The target was a YukD family type VII secretion protein from Gemella.

Its sequence, whose residues appear without a prefix: MNTEYIDISLDFRKYIDKVVDIRVPNNMTVKELLKIIVESYGLPLEIKNPSIRVENFNVMLTGFSFLYSSQYVRNGSLLVVEKL

The starting antibody Fv, with heavy (H:) and light (L:) chains each numbered sequentially: VH: QVQLVQSGAEVKKPGSSVKVSCKASGGSFSSLGISWVRQAPGQGLEYLGWIMTYFGDTKYNEKFKGRVTITADKSTSTAYMELSSLRSEDTAVYYCARGTTPGAIFDLALDYWGQGTMVTVSS VL: DVVMTQSPLSLPVTLGQPASISCRSSQSLVDSNGNTLLYWFQQRPGQSPRRLIYKVSNRASGVPDRFSGSGSGTDFTLKISRVEAEDVGVYYCMQLSLDISTFGQGTKLEIK

Predicted complex (target, then binder):
């Protein structure tokens, strides 16, 4: 149960022209993270059943996945928002 | 519009404690945190620490180790900074600002500041 | 701890002339994503700090285009192309790259 803060980017460009650079704890779920970002920027997006893809790998995380659940989610990762 | 409104000025004696509040309005409190910064009269800015308001995680500047406690109350959208064992050199204006080192949305970090709270420590 | 060193600490400027403030960090401010986490703040007399520049060169909302930031690695510069009376105040650089942010000492800009 080691909490680690990681520097990642979230790519929302399927939905809005924005890529967000953040430093977050890896003990967040994908859904929690996306909700915080949408609220913080006041984005006109609703989070329902989200998923992200780790760019350059064939890896998807669902909304209930913790960021730490994938070894490919680490400092420098680009997480492409596939579904909201 | 995002606003951070701080509690009023305080005059304290050495050895006592002070607790400064910072209330967020305009939907800013669930952002990734609140930072606390102080400025002694005629001096520069000094970072005290932060809280990730969503998770309650905190981190403090080692200079203040053991004397600073940062908390948050989500139900009132308010963050608090408590400084204990006050000394005369703690006389300063204390600011809250939106954003933290970790949990920072880097484009938004420290984009809004409270009005400041003057804390005067005198014997 | 990352030490942020500003120069000059006092900067008297004639109205309408350019001004330049240097900031140097004791280590690289580049993060894992290639972002350089260097920020500039302005504090007018009697006011709270105001963010001017984020991530080296990005002007914050409402900041006039006469303000610009540049630099890379450990060396950074804030420039004001034509100083106006309202620019009087203290300017701080800040790093956001570690657990605890640190500020430069401040540069006091005055109209001479």
């Amino acid at each position: 149960m080691n909490t680690e803060y990681i520097d990642i980017s979230l790519d929302f460009r399927k939905y809005i022209d924005k890529v967000v650079d953040i430093r977050v704890p890896n003990n967040m779920t994908v859904k929690e993270l996306l909700k915080i970002i949408v609220e913080s920027y006041g984005l006109p997006l609703e989070i329902k059943n989200p998923s992200i893809r780790v760019e350059n790998f064939n890896v998807m995380l669902t909304g209930f996945s913790f960021l730490y659940s994938s070894q490919y989610v680490r400092n420098g990762s680009l997480l492409v928002v596939e579904k909201l | 519009q995002v606003q951070l409104v701080q509690s009023g000025a305080e005059v304290k004696k050495p050895g006592s404690s002070v607790k400064v509040s910072c209330k967020a309005s305009g939907g800013s409190f669930s952002s990734l945190g609140i930072s606390w910064v102080r400025q002694a009269p005629g001096q520069g800015l000094e970072y005290l620490g932060w809280i990730m308001t969503y998770f309650g995680d905190t981190k403090y500047n080692e200079k203040f180790k053991g004397r600073v406690t940062i908390t948050a109350d989500k139900s009132t959208s308010t963050a608090y900074m408590e400084l204990s064992s006050l000394r005369s050199e703690d006389t300063a204006v204390y600011y809250c600002a939106r954003g933290t080192t970790p949990g920072a949305i880097f484009d938004l970090a420290l984009d809004y500041w409270g009005q400041g709270t003057m804390v005067t420590v005198s014997s | 701890d990352v030490v942020m060193t500003q120069s000059p600490l006092s900067l008297p400027v004639t109205l309408g002339q350019p001004a330049s403030i240097s900031c140097r960090s004791s280590q690289s401010l580049v993060d894992s994503n290639g972002n350089t986490l260097l920020y500039w703040f302005q504090q007018r007399p009697g006011q709270s700090p105001r963010r001017l520049i984020y991530k080296v060169s990005n002007r914050a909302s409402g900041v006039p285009d006469r303000f610009s930031g540049s630099g890379s690695g450990t060396d950074f510069t804030l420039k004001i192309s034509r100083v106006e009376a309202e620019d009087v105040g203290v300017y701080y650089c800040m790093q956001l790259s570690l657990d605890i942010s640190t500020f430069g000492q401040g540069t006091k800009l005055e109209i001479k």

Nothing here was measured; every structure and every effect on binding was predicted.

We began with H:Leu32 to Thr, in CDR-H1. Assessed for binding, this variant was predicted to hold the target far less strongly than the template, our term for the best design so far. The leucine had rested against the target's Ile36, and with threonine no reliable complex emerged. A short, polar side chain was probably a poor partner for that hydrophobic spot. The starting design remained the template.

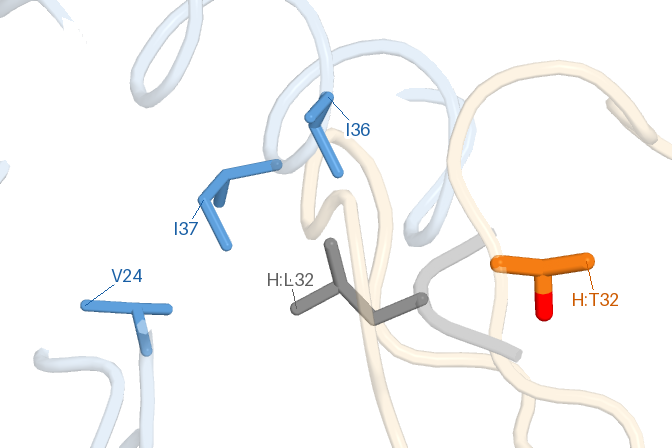
H:Leu32 to Thr, laid onto the earlier pose, with the old side chain gray, the new one orange, and target Val24, Ile36 and Ile37 blue. Dashes in these pictures mark polar contacts in a single prediction; the text follows the consensus of the predictions, so the two can differ.

Next came H:Ile105 to Val in CDR-H3 and L:Asn35 to His in CDR-L1. In silico, affinity was on par with the template. Valine still met the target's Ile22 and Tyr41 but no longer reached Ile37, while histidine lay against Asp21 without the asparagine's hydrogen bond. Those lost contacts seemed dispensable in this pairing, but neither swap was kept.

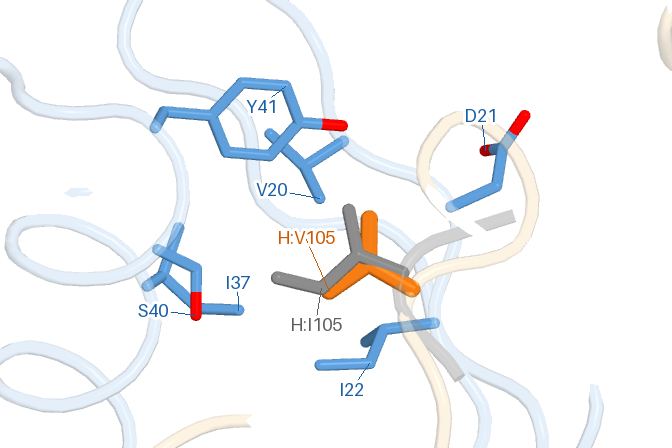
H:Ile105 to Val, among target Ile22, Ile37, Tyr41 and their neighbors.

Introducing H:Ser31 to Asn in CDR-H1 and L:Ser32 to Arg in CDR-L1 was predicted to leave binding about the same. H:Asn31 only grazed the target's Ser40, as the serine had. The arginine kept the contact with Asn75 and added a salt bridge to Asp7, but also approached the positive Arg23. Attraction and repulsion may have canceled, and the template stood.

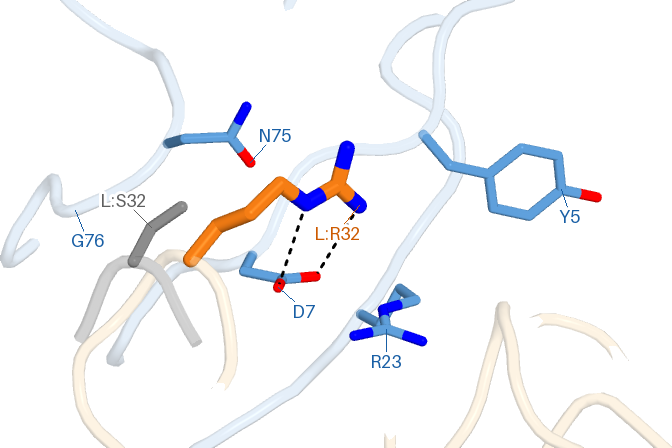
L:Ser32 to Arg, near target Asp7, Arg23 and Asn75.

What happened with H:Pro102 to Ile and H:Ala104 to Tyr in CDR-H3, plus L:Ser32 to Gly? Predicted binding stayed about level. Isoleucine took over the proline's contacts with target Tyr5 and Arg23. Tyrosine exchanged a backbone hydrogen bond to Arg23 for packing against Val24, Pro25 and Ile36, and glycine traded the Asn75 contact for a backbone bond to Asp7. Elsewhere, H:Met52 left Pro25, H:Ile105 left Ile22, and the salt bridge from L:Lys55 to Asp21 broke. Gains apparently balanced losses, and nothing was carried forward.

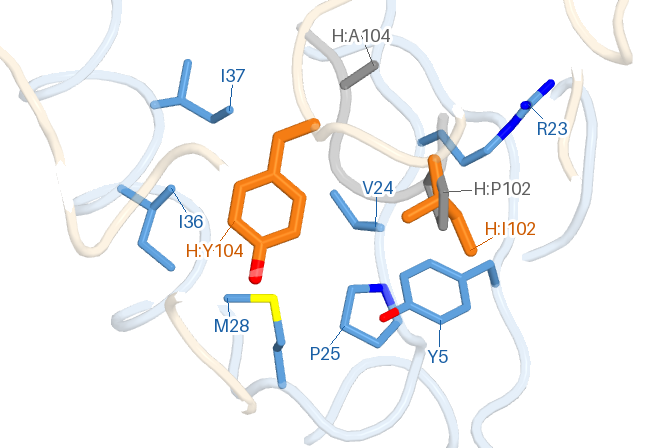
H:Ala104 to Tyr and H:Pro102 to Ile, with target Tyr5, Arg23, Val24, Pro25 and Ile36.

For H:Ser30 to Asn in CDR-H1 with H:Phe55 to Leu in CDR-H2, the modeled complex suggested tighter binding than the template's. The first swap merely moved a faint contact from target Ser40 to Ile36. Leucine stayed on Pro25 but gave up the phenylalanine's contact with Met28. These contacts did not explain the gain, and neither swap could take the credit alone. Both entered the template.

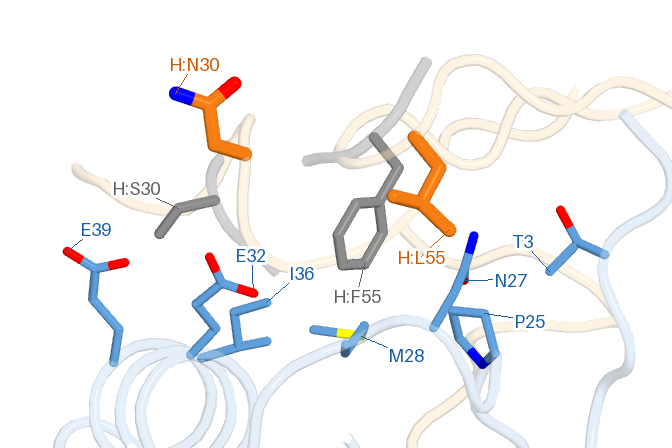
H:Phe55 to Leu and H:Ser30 to Asn, with target Pro25, Met28 and Ile36.

We then came to H:Gly103 to Ile with H:Ala104 to Val, both in CDR-H3. This variant was computed to bind less strongly than the template. The glycine's backbone had been hydrogen-bonded to that of target Arg23; isoleucine lost that bond and leaned on Pro25, Met28 and Ile36. Valine kept its own backbone bond to Arg23 and added packing there. L:Leu98 reached Tyr5, while H:Pro102 slipped off Arg23. The extra hydrophobic contact apparently could not pay for disturbing the loop, and both swaps were dropped.

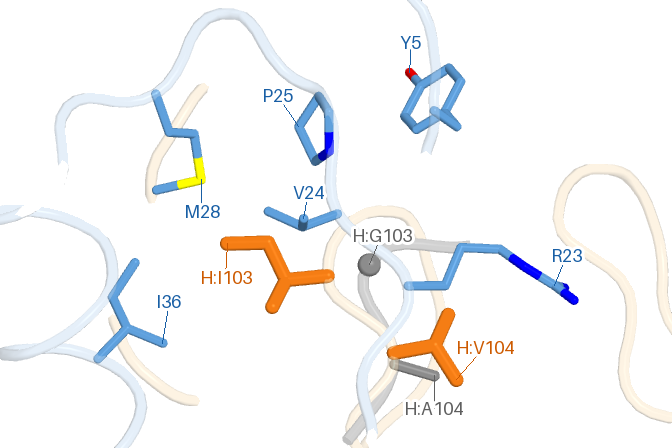
H:Gly103 to Ile and H:Ala104 to Val, beside target Arg23, Pro25, Met28 and Ile36.

With H:Gly103 to Ile alone, affinity in silico declined sharply relative to the template. Where glycine had bonded to the target's Arg23, there was now no trustworthy bound arrangement to inspect. The loop probably needed glycine's small size or backbone freedom, and the comparison suggested that H:Val104 had cushioned the damage in the preceding variant. Glycine stayed.

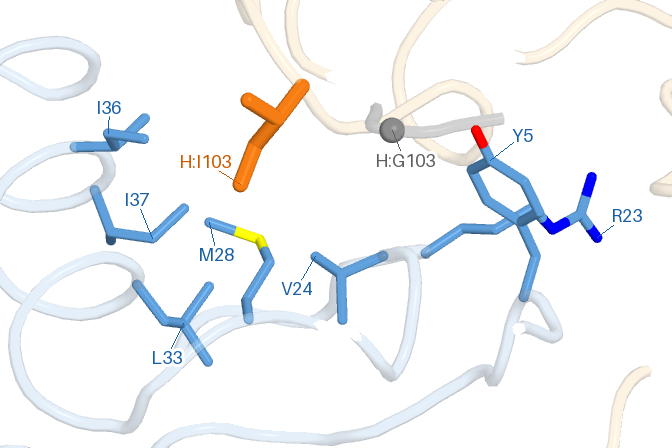
H:Gly103 to Ile, with target Arg23, Val24, Met28 and Ile36.

Introducing H:Leu55 to Tyr, along with L:Leu98 to Gln in CDR-L3, was expected to lower binding. Tyrosine retained the target's Pro25 and added hydrogen bonds to Asn27, whereas glutamine abandoned the leucine's contact with Arg23. Hydrogen bonds at a surface compete with water and may have repaid little, though either swap could have caused the decline. Neither was retained.

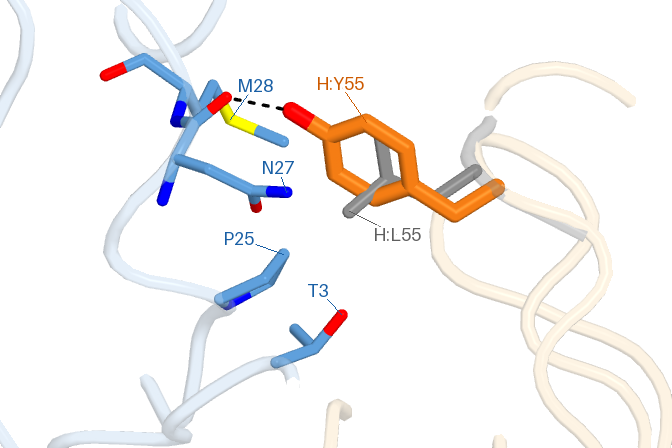
H:Leu55 to Tyr, near target Thr3, Pro25, Asn27 and Met28.

What happened with H:Ser31 to Thr, H:Asp57 to Thr and H:Gly103 to Ile, one in each heavy-chain CDR, was that predicted binding went far down. H:Thr31 traded a hydrogen bond to target Ser40 for contact with Ile36, and H:Thr57 lost the aspartate's bonds to Thr3 and Tyr5. H:Ile103 only brushed Arg23, without the glycine's backbone bond. H:Pro102 also left Arg23, and H:Phe106 lost its backbone bond to Asp21. That fit the earlier trouble with replacing glycine, although the threonines may have contributed. The template was unchanged.

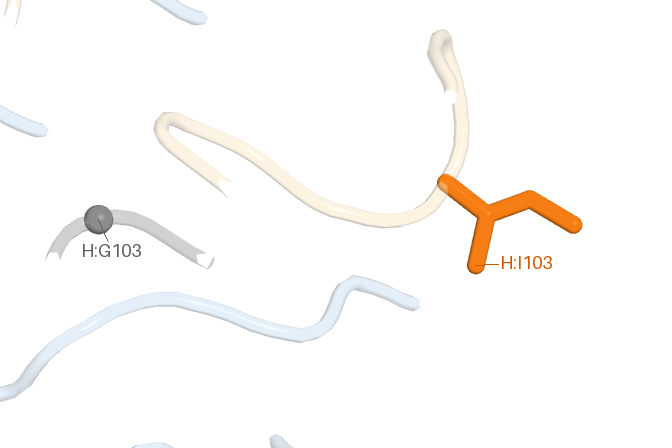
H:Gly103 to Ile, with the old binder laid onto the new pose.

For H:Thr100 to Gly, in CDR-H3, the modeled complex suggested much tighter binding. Neither residue made lasting contact with the target, so the effect was presumably indirect, perhaps because glycine let the loop settle with less strain. H:Trp50 now met the target's Tyr5 and H:Met52 met Met28, while Arg23 lost both its contact with H:Pro102 and its backbone bond to H:Gly103. That bond alone was therefore unlikely to explain the need for H:Gly103. This variant became the template.

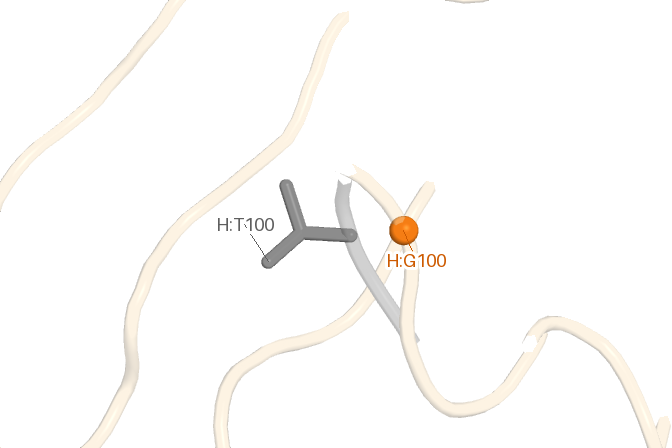
H:Thr100 to Gly, with no target residue close enough to draw.

The next variant combined H:Gly27 to Ser and H:Ser31 to Asn in CDR-H1 with H:Phe106 to Leu in CDR-H3. It was predicted to bind far less strongly than the template. H:Ser27 still only skimmed target Glu39, and H:Asn31 turned a faint touch on Ser40 into a hydrogen bond. Leucine held Asp21 and Arg23 but lost Ile22. Although the H:Gly103 backbone bond returned, the new H:Trp50 and H:Met52 contacts vanished, as did the packing of L:Asn35 against Asp21. The missing ring was a plausible cause, but was not isolated. All three swaps were discarded.

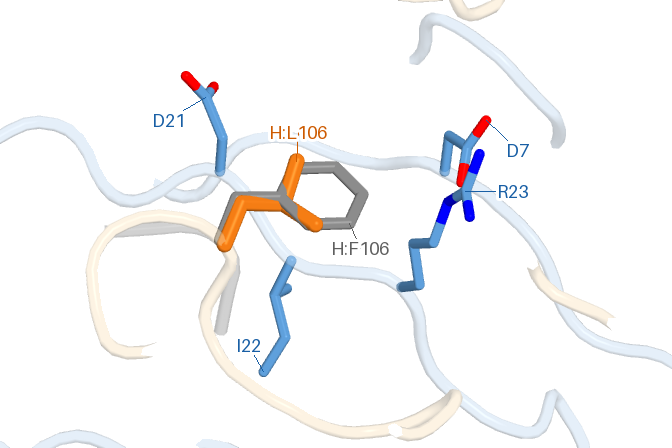
H:Phe106 to Leu, with target Asp7, Asp21, Ile22 and Arg23.

With H:Asp57 to Tyr, H:Pro102 to Val and H:Ile105 to Leu, computed affinity fell far below the template's. Tyrosine lay against target Met1 and Tyr5 but lacked the aspartate's hydrogen bond. Valine kept Tyr5, and leucine kept Ile22 and Tyr41 while missing Ile37. The H:Gly103 bond reappeared, but H:Trp50 left Tyr5 and the L:Lys55 salt bridge broke. Both that bridge and the Ile37 contact had been lost before without a net penalty, so no single cause stood out. We stayed with the template.

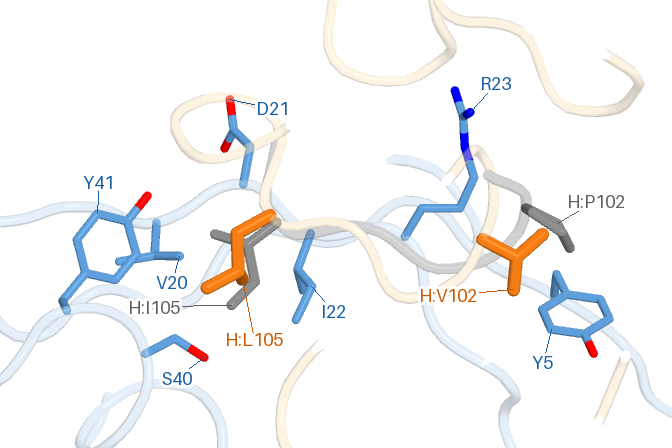
H:Ile105 to Leu and H:Pro102 to Val, with target Tyr5, Ile22, Arg23 and Tyr41.

Introducing H:Asn30 to Ser, H:Pro102 to Tyr and H:Ala104 to Val was predicted to raise binding. The restored serine gave up glancing contacts with target Ile36 and Glu39, and valine preserved the backbone bond to Arg23. Tyrosine engaged both Tyr5 and Arg23, where proline had reached only Tyr5; a flat ring can suit both an aromatic neighbor and an arginine. H:Ser28 gained packing with Glu39 and H:Asp57 with Tyr5, and the H:Thr101 backbone bonded to Arg23, while H:Trp50 left Tyr5 and L:Asn33 left Asp7. The credit belonged to the set, which entered the template whole.

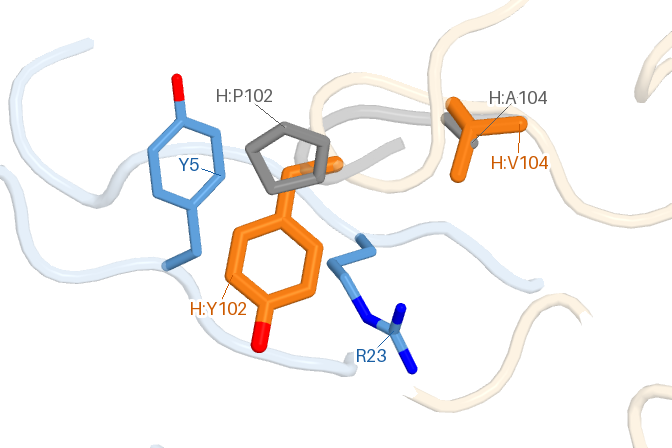
H:Ala104 to Val and H:Pro102 to Tyr, beside target Tyr5 and Arg23.

What happened with L:Leu37 to Gly, in CDR-L1? Predicted binding went down steeply. The leucine had made only marginal contact with target Arg23, and glycine made none that persisted. Nearby, L:Asn33 lost its hydrogen bond to Ser9 and moved against Asp7. Such modest changes hardly explained the drop, so the leucine may have been bracing the binding loops. It stayed in place.

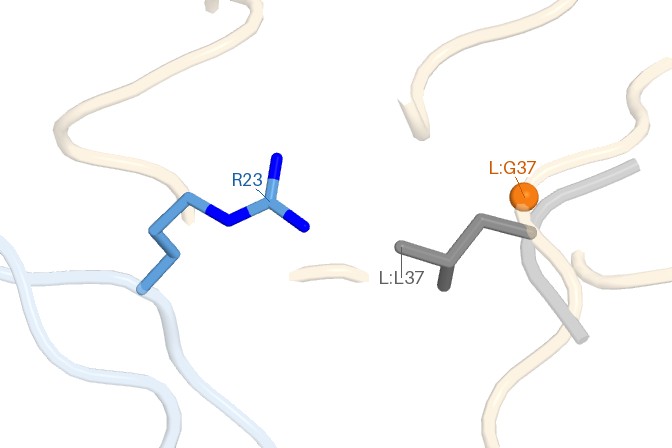
L:Leu37 to Gly, near target Arg23.

For H:Phe106 to Gln, the modeled complex suggested much looser binding. Glutamine kept the backbone bond and packing with target Asp21, but lost Ile22 and Arg23. The bond from H:Arg98 to the Ser40 backbone and the packing of L:Asn35 against Asp21 also went, and new contacts with Glu39, Val20 and Asp7 did not compensate. This single swap argued that the large hydrophobic ring mattered beyond its backbone bond, and phenylalanine was retained.

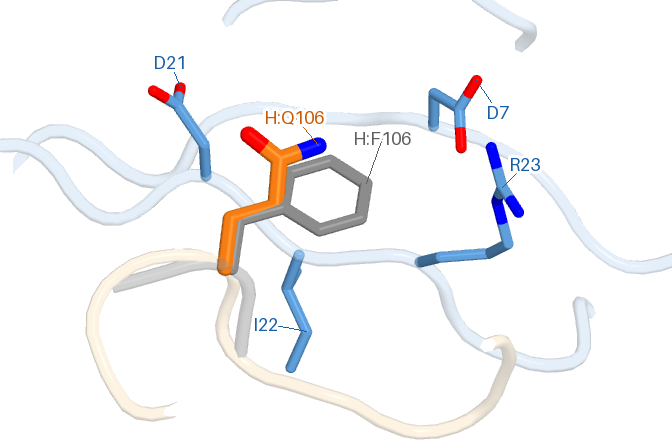
H:Phe106 to Gln, with target Asp7, Asp21, Ile22 and Arg23.

With H:Tyr102 to Ile, affinity in silico declined greatly relative to the template. Isoleucine touched the same target residues, Tyr5 and Arg23, and H:Phe106 even gained Asp7, so the contacts offered no explanation. Isoleucine had been tolerated earlier, but in place of proline and alongside other swaps. Here, a branched side chain probably could not reproduce the fit of the ring. Tyrosine stayed.

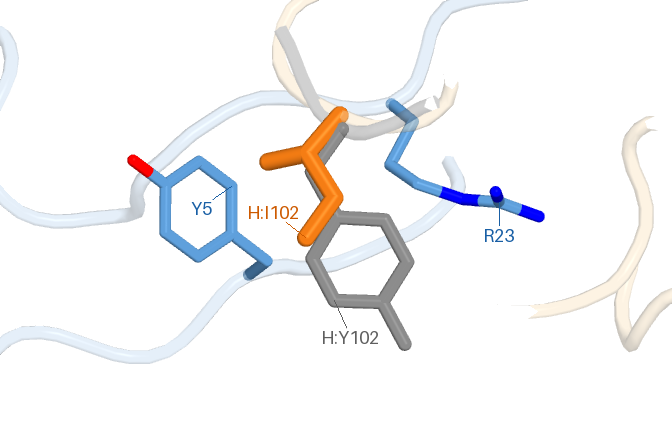
H:Tyr102 to Ile, beside target Tyr5 and Arg23.

Introducing H:Phe106 to Leu and H:Leu108 to Arg in CDR-H3, with L:Ser97 to Asp in CDR-L3, was expected to lower binding severely. H:Leu106 kept only target Arg23, losing Ile22 and Asp21, backbone bond included. Arginine replaced packing against Ser40 and Tyr41 with a bond to the Ser40 backbone, which H:Arg98 lost. Aspartate, despite its complementary charge, scarcely reached Arg23 and forfeited the serine's backbone bond. H:Leu32 and H:Asp57 also lost packing, while L:Ser32 and L:Asn33 gained some at Asp7. The blame could not be divided, and the template stood.

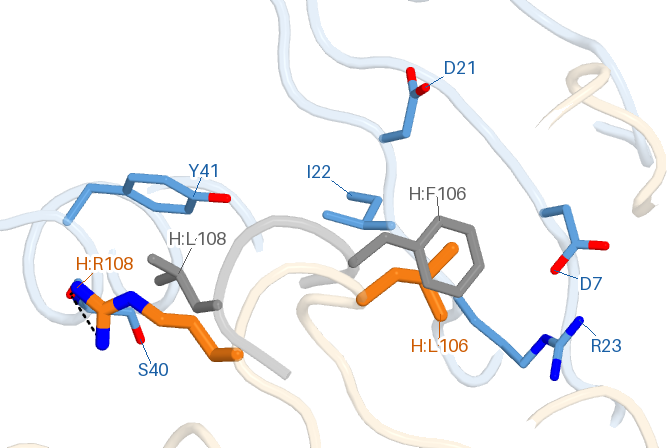
H:Phe106 to Leu and H:Leu108 to Arg, with target Asp21, Ile22, Arg23, Ser40 and Tyr41.

The best design overall thus carried H:Phe55 to Leu, H:Thr100 to Gly, H:Pro102 to Tyr and H:Ala104 to Val. It was predicted to bind far better than the start, with a confidently modeled interface.

Its sequence: VH: QVQLVQSGAEVKKPGSSVKVSCKASGGSFSSLGISWVRQAPGQGLEYLGWIMTYLGDTKYNEKFKGRVTITADKSTSTAYMELSSLRSEDTAVYYCARGGTYGVIFDLALDYWGQGTMVTVSS VL: DVVMTQSPLSLPVTLGQPASISCRSSQSLVDSNGNTLLYWFQQRPGQSPRRLIYKVSNRASGVPDRFSGSGSGTDFTLKISRVEAEDVGVYYCMQLSLDISTFGQGTKLEIK

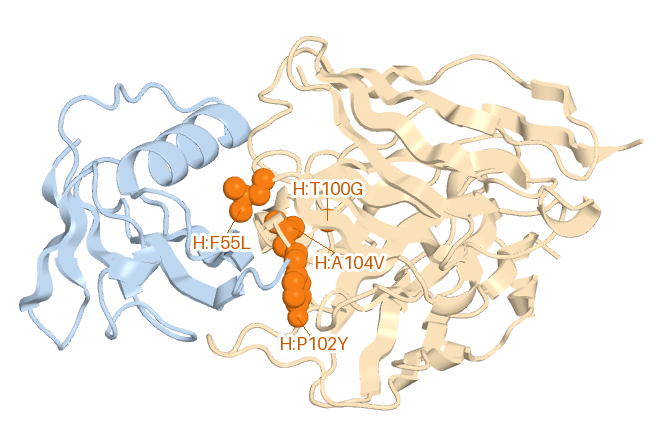
The whole final complex, with the target pale blue, the binder pale orange, and side chains that differ from the start as orange spheres.

So what did this target want? The predictions favored a CDR-H3 whose backbone paired with the target strand at Asp21 and Arg23, with aromatic rings at H:Tyr102, against Tyr5 and Arg23, and at H:Phe106, across Asp21 to Arg23. They favored glycine at H:100 and H:103, and accommodated valine at H:104. Aliphatic side chains covered the helical surface, H:Leu32 at Ile36 and H:Ile105 and H:Leu108 around Tyr41, while H:Leu55 sat on Pro25. Polar partners completed the site: H:Asp57 for Thr3 and Tyr5, L:Asn33 for Ser9, and L:Asn35 and L:Lys55 for Asp21.

The predictions most clearly disfavored a bulky isoleucine at H:103, removing either ring, threonine at H:32, and stripping away the side chain of L:Leu37, peripheral though it looked. Variants that added charges near Arg23 or extra hydrogen bonds to Asn27 brought no predicted gain.